The target is a STAS/SEC14 domain-containing protein from an Anaerolineaceae bacterium.

Target sequence: MSIQVFFNEEDQIIESHLDEPFDWSIIERMVPQLSHQILERQCRRILLDFRGANLHLSTFNVYATPQKLAEEFKKLGIDIRSLKRALIFMPDDGDYRFLETVSINQAQTLRIFFDEEMAKAWLTGKKFSGKG

Starting binder sequence: NLEEIEKEAERIVEEIARKVLEILKKGGSFSDAFNAVDEIVDKIPNVDVKEIVAQKAVEIMKEFERLLEELKQ

Computed backbone of the complex, before any changes:
Amino acid sequence: MSIQVFFNEEDQIIESHLDEPFDWSIIERMVPQLSHQILERQCRRILLDFRGANLHLSTFNVYATPQKLAEEFKKLGIDIRSLKRALIFMPDDGDYRFLETVSINQAQTLRIFFDEEMAKAWLTGKKFSGKG
Amino acid sequence: NLEEIEKEAERIVEEIARKVLEILKKGGSFSDAFNAVDEIVDKIPNVDVKEIVAQKAVEIMKEFERLLEELKQ
């Protein structure tokens, strides 16, 4: 079991890195840790890194995951619509655009990335500088 | 047509419900049920049927979760 949730002082964001196969119970463990950081740090900018989770976006989990997250946050008094979330996945042939559409239709601020630096730039409102 | 799509979705939703109950009876985890449902939905070739089934399957998983919570109390 390897879920790392911490506040990044430099970027002023909350980071969650999943390094185990995804299952539904992970949401129940991850949300309390995120909620603690959200409330303690008064920070609603969240990076969710799923690259280590072997998660393939499917039609079912695209519909199921946003609803489960919303319910778990609600149990802890947090409206998921108040959060800005950047999700990082490995590139694949999954329905990641569909996930964005479903989440936006539920008034959630969420965007999918394949690059950590781009995700952080979006979360913080900074332009990608491009050192190359 | 829409009526045929809905009838096909209903057949698959019933398959999902039976599978989830089977997992519950054998003492399977919520994750076991989630993965089984995901496999069934992923194999549906018709996009319209798949989307209907996926949405209804979420409701089945919510009921499964409620049943598990009742067992803990």

All structures and binding effects here are predictions from modelled interfaces, not measurements.

## Mutant 1: D38N

The swap D38N, in binder helix 2, ranks worse than the starting design, which remains the baseline. It replaces a negative charge with a neutral amide of similar size. Neither design can be placed reliably on the target, so contacts cannot explain the difference.

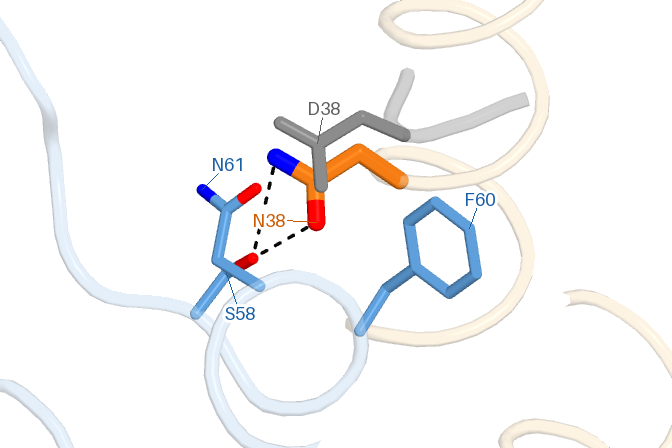
Binder swap D38N, with the old side chain in gray, the new one in orange, and target S58, F60 and N61 in blue. Here and below, any dashes link polar atoms that lie close in one sampled model; some don't hold up in repeat predictions, and the text doesn't count them.

## Mutant 2: D42E

With D42E in helix 2, the binder is predicted to bind more tightly, and this mutant becomes the baseline. It now adopts a well-defined position, with E42 resting against target S58. The charge is unchanged, so the benefit probably comes from the reach or greater helix propensity of glutamate.

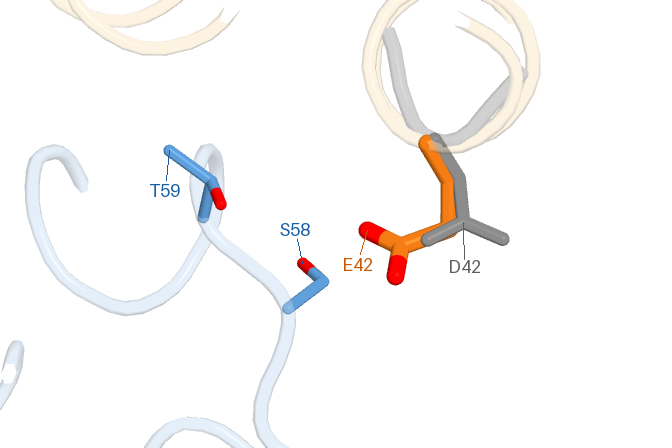
Binder swap D42E beside target S58 and T59.

## Mutant 3: M61I

M61I, in helix 3, leaves predicted affinity essentially unchanged and is not kept. Binder M61 only grazes target F60, whereas isoleucine packs against both target W24 and F60. Binder E65 also loses a close approach to the like-charged target E72. These seemingly favorable changes bring no net gain.

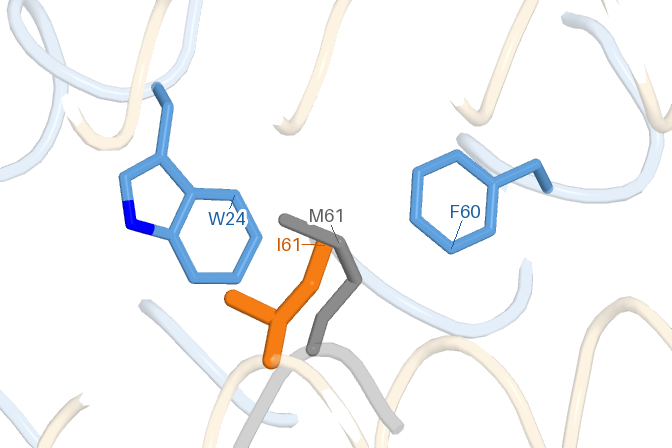
Binder swap M61I with target W24 and F60.

## Mutant 4: A54I

Predicted affinity is far lower with A54I in helix 3, and the baseline stands. Binder A54 nestles against target T59 and Y63, but the mutant has no reliable placement. The helix probably lies too close to the target here to accommodate a larger, branched side chain.

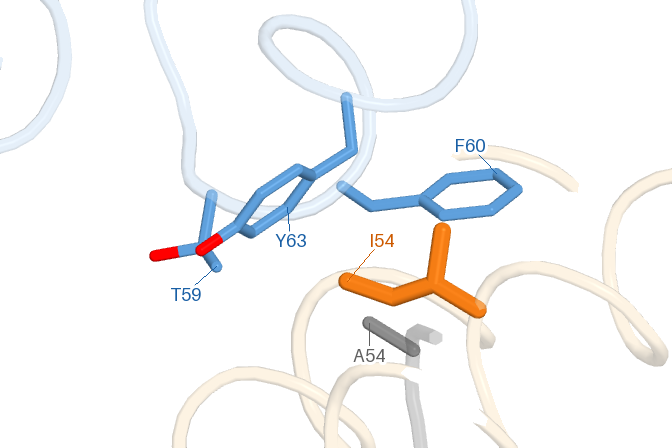
Binder swap A54I near target T59, F60 and Y63.

## Mutant 5: K50M+E59R+E65I

The helix 3 combination K50M+E59R+E65I ranks far worse and is discarded. In the baseline, binder K50 lies against target T59, and binder E59 just brushes target Q67. Binder E65 forms a salt bridge with target K68 while close to the target's acidic E28, E71 and E72. Isoleucine would remove attraction and repulsion alike, but the mutant's position is uncertain and no single swap can be blamed.

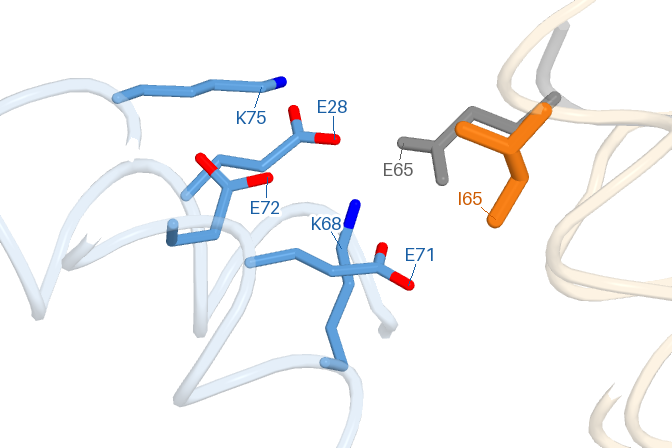
Binder swap E65I with target E28, K68, E71, E72 and K75.

## Mutant 6: D38Y+A54G+Q55L

For D38Y+A54G+Q55L, the predicted effect is strongly negative, so the baseline holds. Before the swaps, D38 in binder helix 2 hydrogen-bonds to target S58 and contacts target F60. In binder helix 3, A54 and Q55 both meet target Y63, and A54 also meets target T59. The mutant yields no dependable complex. Tyrosine may crowd the interface, and glycine may cost packing and helix stability, though these effects cannot be separated.

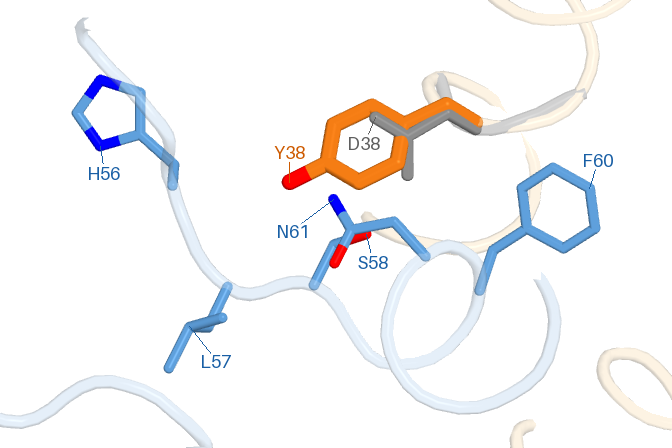
Binder swap D38Y, overlaid on the baseline's pose, with target H56, L57, S58, F60 and N61.

## Mutant 7: E65D

E65D, in helix 3, ranks level with the baseline and is not adopted. The shorter acid keeps the salt bridge to target K68 and stays near target E71 and E72, though no longer near E28. Binder F30 also gains contact with target K68. Either acid appears adequate for this patch of mixed charge.

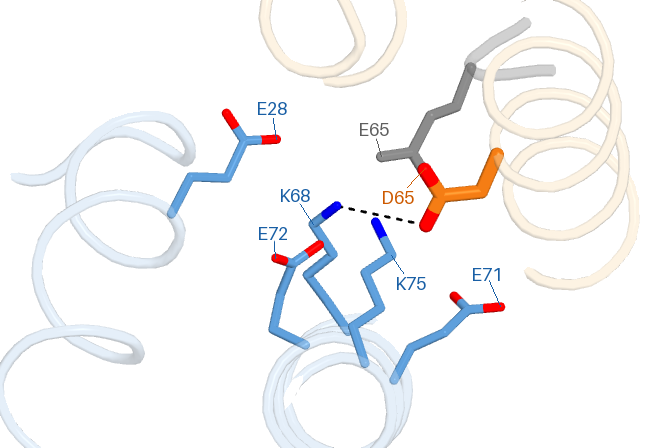
Binder swap E65D with target E28, K68, E71, E72 and K75.

## Mutant 8: S31R

The helix 2 mutant S31R is predicted to bind more weakly and is set aside. Serine makes only glancing contact with target D23, W24 and S25, while arginine forms a salt bridge to that aspartate. The contacts do not explain the loss, although an ion pair may fail to repay the cost of desolvating and immobilizing a long side chain.

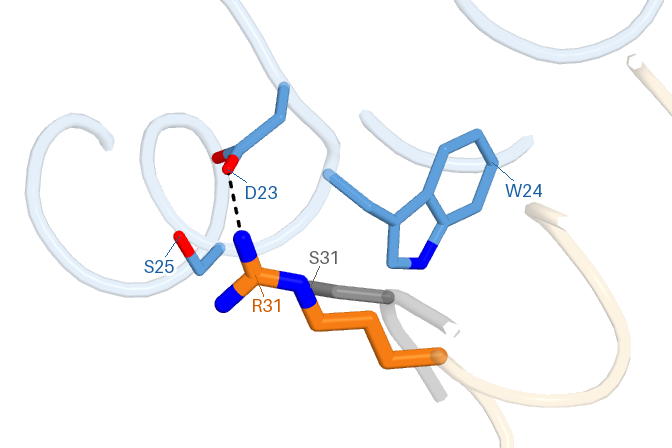
Binder swap S31R beside target D23, W24 and S25.

## Mutant 9: S31R+D38V+E51I

S31R+D38V+E51I has much lower predicted affinity, leaving the baseline in place. Valine cannot reproduce the hydrogen bond from binder D38 to target S58. The mutant also replaces binder S31, which skims target D23, W24 and S25, and helix 3 residue E51, which leans on target F98. No trustworthy binding position emerges. S31R is unfavorable alone, but each swap's share here is unknown.

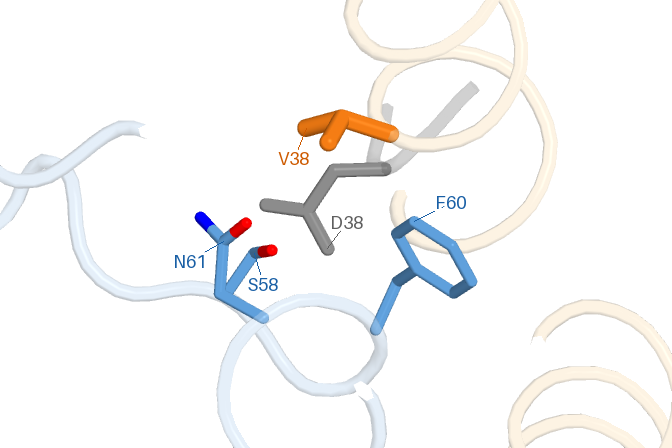
Binder swap D38V near target S58, F60 and N61.

## Mutant 10: E42K+A54H+E59L

A binder carrying E42K+A54H+E59L is predicted to bind far more weakly and is not retained. The swaps reverse the charge beside target S58, put a ring where alanine meets target T59 and Y63, and remove an acid at the edge of target Q67. Crowding at binder position 54 would agree with A54I, but the mutant cannot be placed reliably enough to tell.

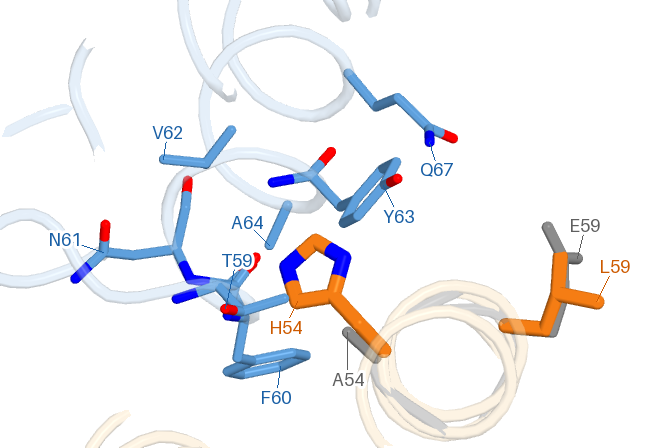
Binder swaps A54H+E59L, overlaid on the baseline's pose, with target T59 through A64 and Q67.

## Mutant 11: A54P

A54P ranks far worse, so alanine stays. Its fit against target T59 and Y63 gives way to an ill-defined complex. Proline lacks a backbone amide hydrogen and probably distorts helix 3. Together with the earlier swaps here, this suggests that the site needs a residue that is both small and helix-favoring.

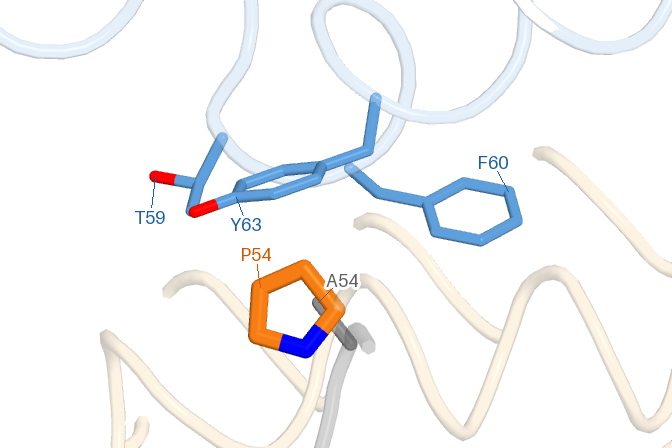
Binder swap A54P with target T59, F60 and Y63.

## Mutant 12: S31N+F34Y+E51I

Predicted affinity is far higher with S31N+F34Y+E51I, and all three swaps enter the baseline. Where serine made only marginal contact, binder N31 packs against target D23 and hydrogen-bonds both to it and to the backbone of target W24. A short amide may suit this spot better than serine or the much longer arginine. Also in helix 2, Y34 preserves the aromatic packing of F34 against target W24 and F60. Binder position 51 exchanges target F98 for Y63, a plausible partner for nonpolar isoleucine.

Elsewhere, binder V58 gains contact with target Q67, while binder K62 loses its hydrogen bond to that residue. Binder F30 and D38 stop packing against target W24 and F60, respectively. The gain cannot be assigned to any one swap.

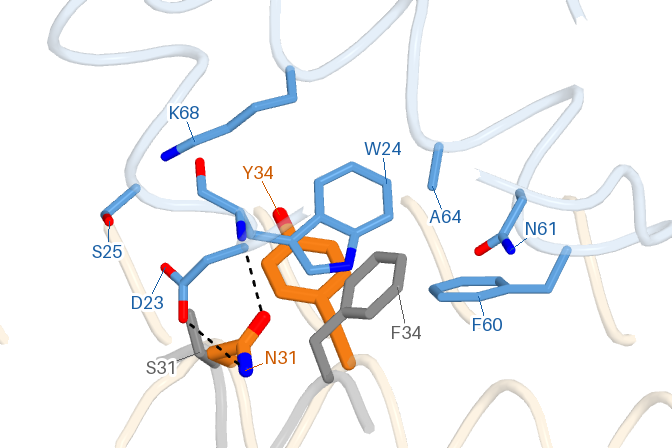
Binder swaps S31N+F34Y with target D23, W24, S25, F60, N61, A64 and K68.

## Mutant 13: F30M

The predicted effect of F30M, in helix 2, is positive, and the swap is carried forward. Neither side chain touches the target consistently, but binder K62 now settles against target Q67. The benefit may be indirect, with flexible methionine letting the helices adjust.

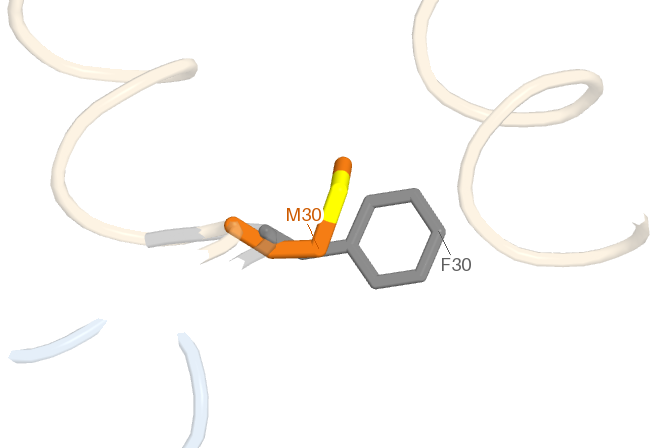
Binder swap F30M, with no target residue near enough to be drawn.

## Mutant 14: Y34M+E42Q+I51H

Y34M+E42Q+I51H ranks far below the baseline and is dropped. Binder M34 still meets target W24 and F60, but without an aromatic ring. Binder Q42 loses the contact with target S58, and binder H51 lies against target T59 and F98 instead of Y63. Binder K62 also leaves target Q67. Poorer packing may outweigh any relief from removing the negative charge near target D92, though the swaps are not tested separately.

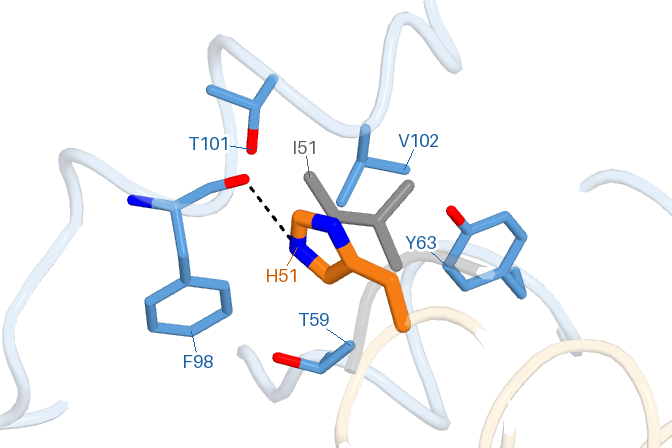
Binder swap I51H with target T59, Y63, F98, T101 and V102.

## Mutant 15: K50H+Q55I+E65R

With K50H+Q55I+E65R in helix 3, the binder is predicted to bind much more weakly, and the baseline is unchanged. Binder K50 and Q55 originally rest against target T59 and Y63, respectively, while binder E65 pairs with target K68 near target E28. Arginine could complement the target's acids but would repel its lysine. The mutant's placement is unresolved, so the cause remains uncertain.

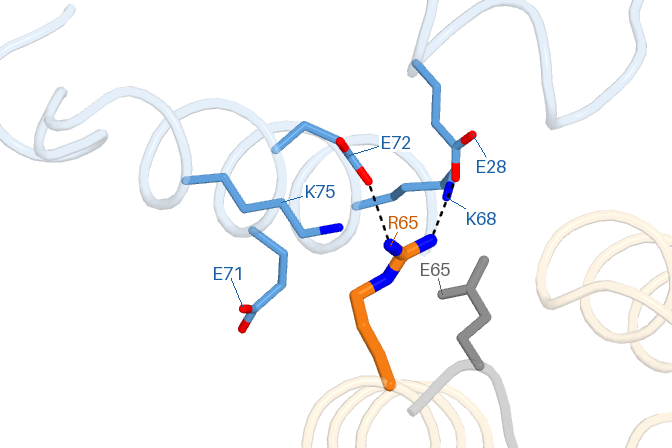
Binder swap E65R with target E28, K68, E71, E72 and K75.

## Mutant 16: V41A

V41A, in helix 2, has a large negative predicted effect and is not kept. Valine packs against target F60, which alanine scarcely reaches, and binder K62 loses contact with target Q67. Binder N31 gains packing against target W24 and a hydrogen bond to the target S25 backbone, and binder A54 now meets target F60. These additions apparently cannot replace valine's nonpolar coverage of that ring.

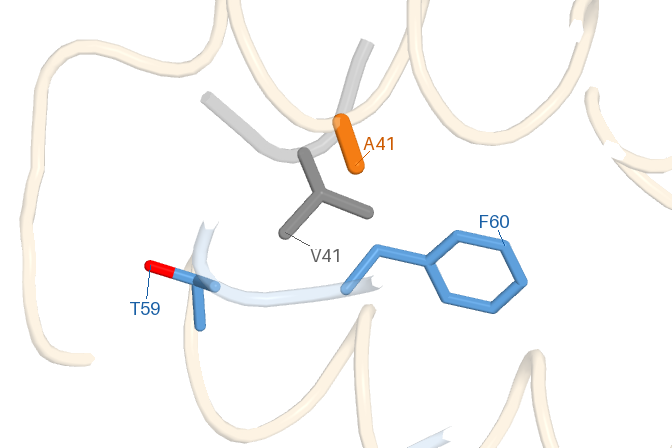
Binder swap V41A beside target T59 and F60.

## Final design

The best design overall is mutant 13, which carries F30M+S31N+F34Y+D42E+E51I. It ranks far better than the start and has a confidently modelled interface.

Final binder sequence: NLEEIEKEAERIVEEIARKVLEILKKGGSMNDAYNAVDEIVEKIPNVDVKIIVAQKAVEIMKEFERLLEELKQ

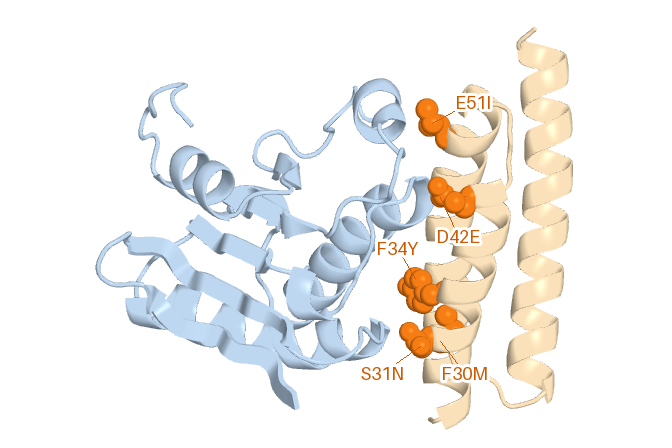
The final complex, with the target in pale blue, the binder in pale orange, and side chains that differ from the start as orange spheres.

## What the target wants from a binder

The predictions favor close packing around target F60 and Y63. Binder Y34, V37, V41, A57, V58 and M61 surround target F60 with aromatic and aliphatic surface, and binder I51, A54, Q55 and V58 cover target Y63. Size matters in both directions: binder position 41 favors valine over alanine, whereas position 54 favors alanine over isoleucine or proline.

Around this core, the favored design uses polar side chains. Binder N31 hydrogen-bonds to target D23 and the W24 backbone, and binder D38 and E42 meet target S58. Binder K50 rests against target T59, while binder K62 and E65 form salt bridges with target E71 and K68, respectively. Methionine is preferred to phenylalanine at binder position 30 despite lacking steady contact, and M61I and E65D are tolerated.

The predictions argue against bulk or helix breakers at binder position 54, truncation at 41 and arginine at 31. Replacing the acids at binder positions 38, 42 or 65 with neutral or basic residues also looks risky, although most of that evidence comes from combined swaps.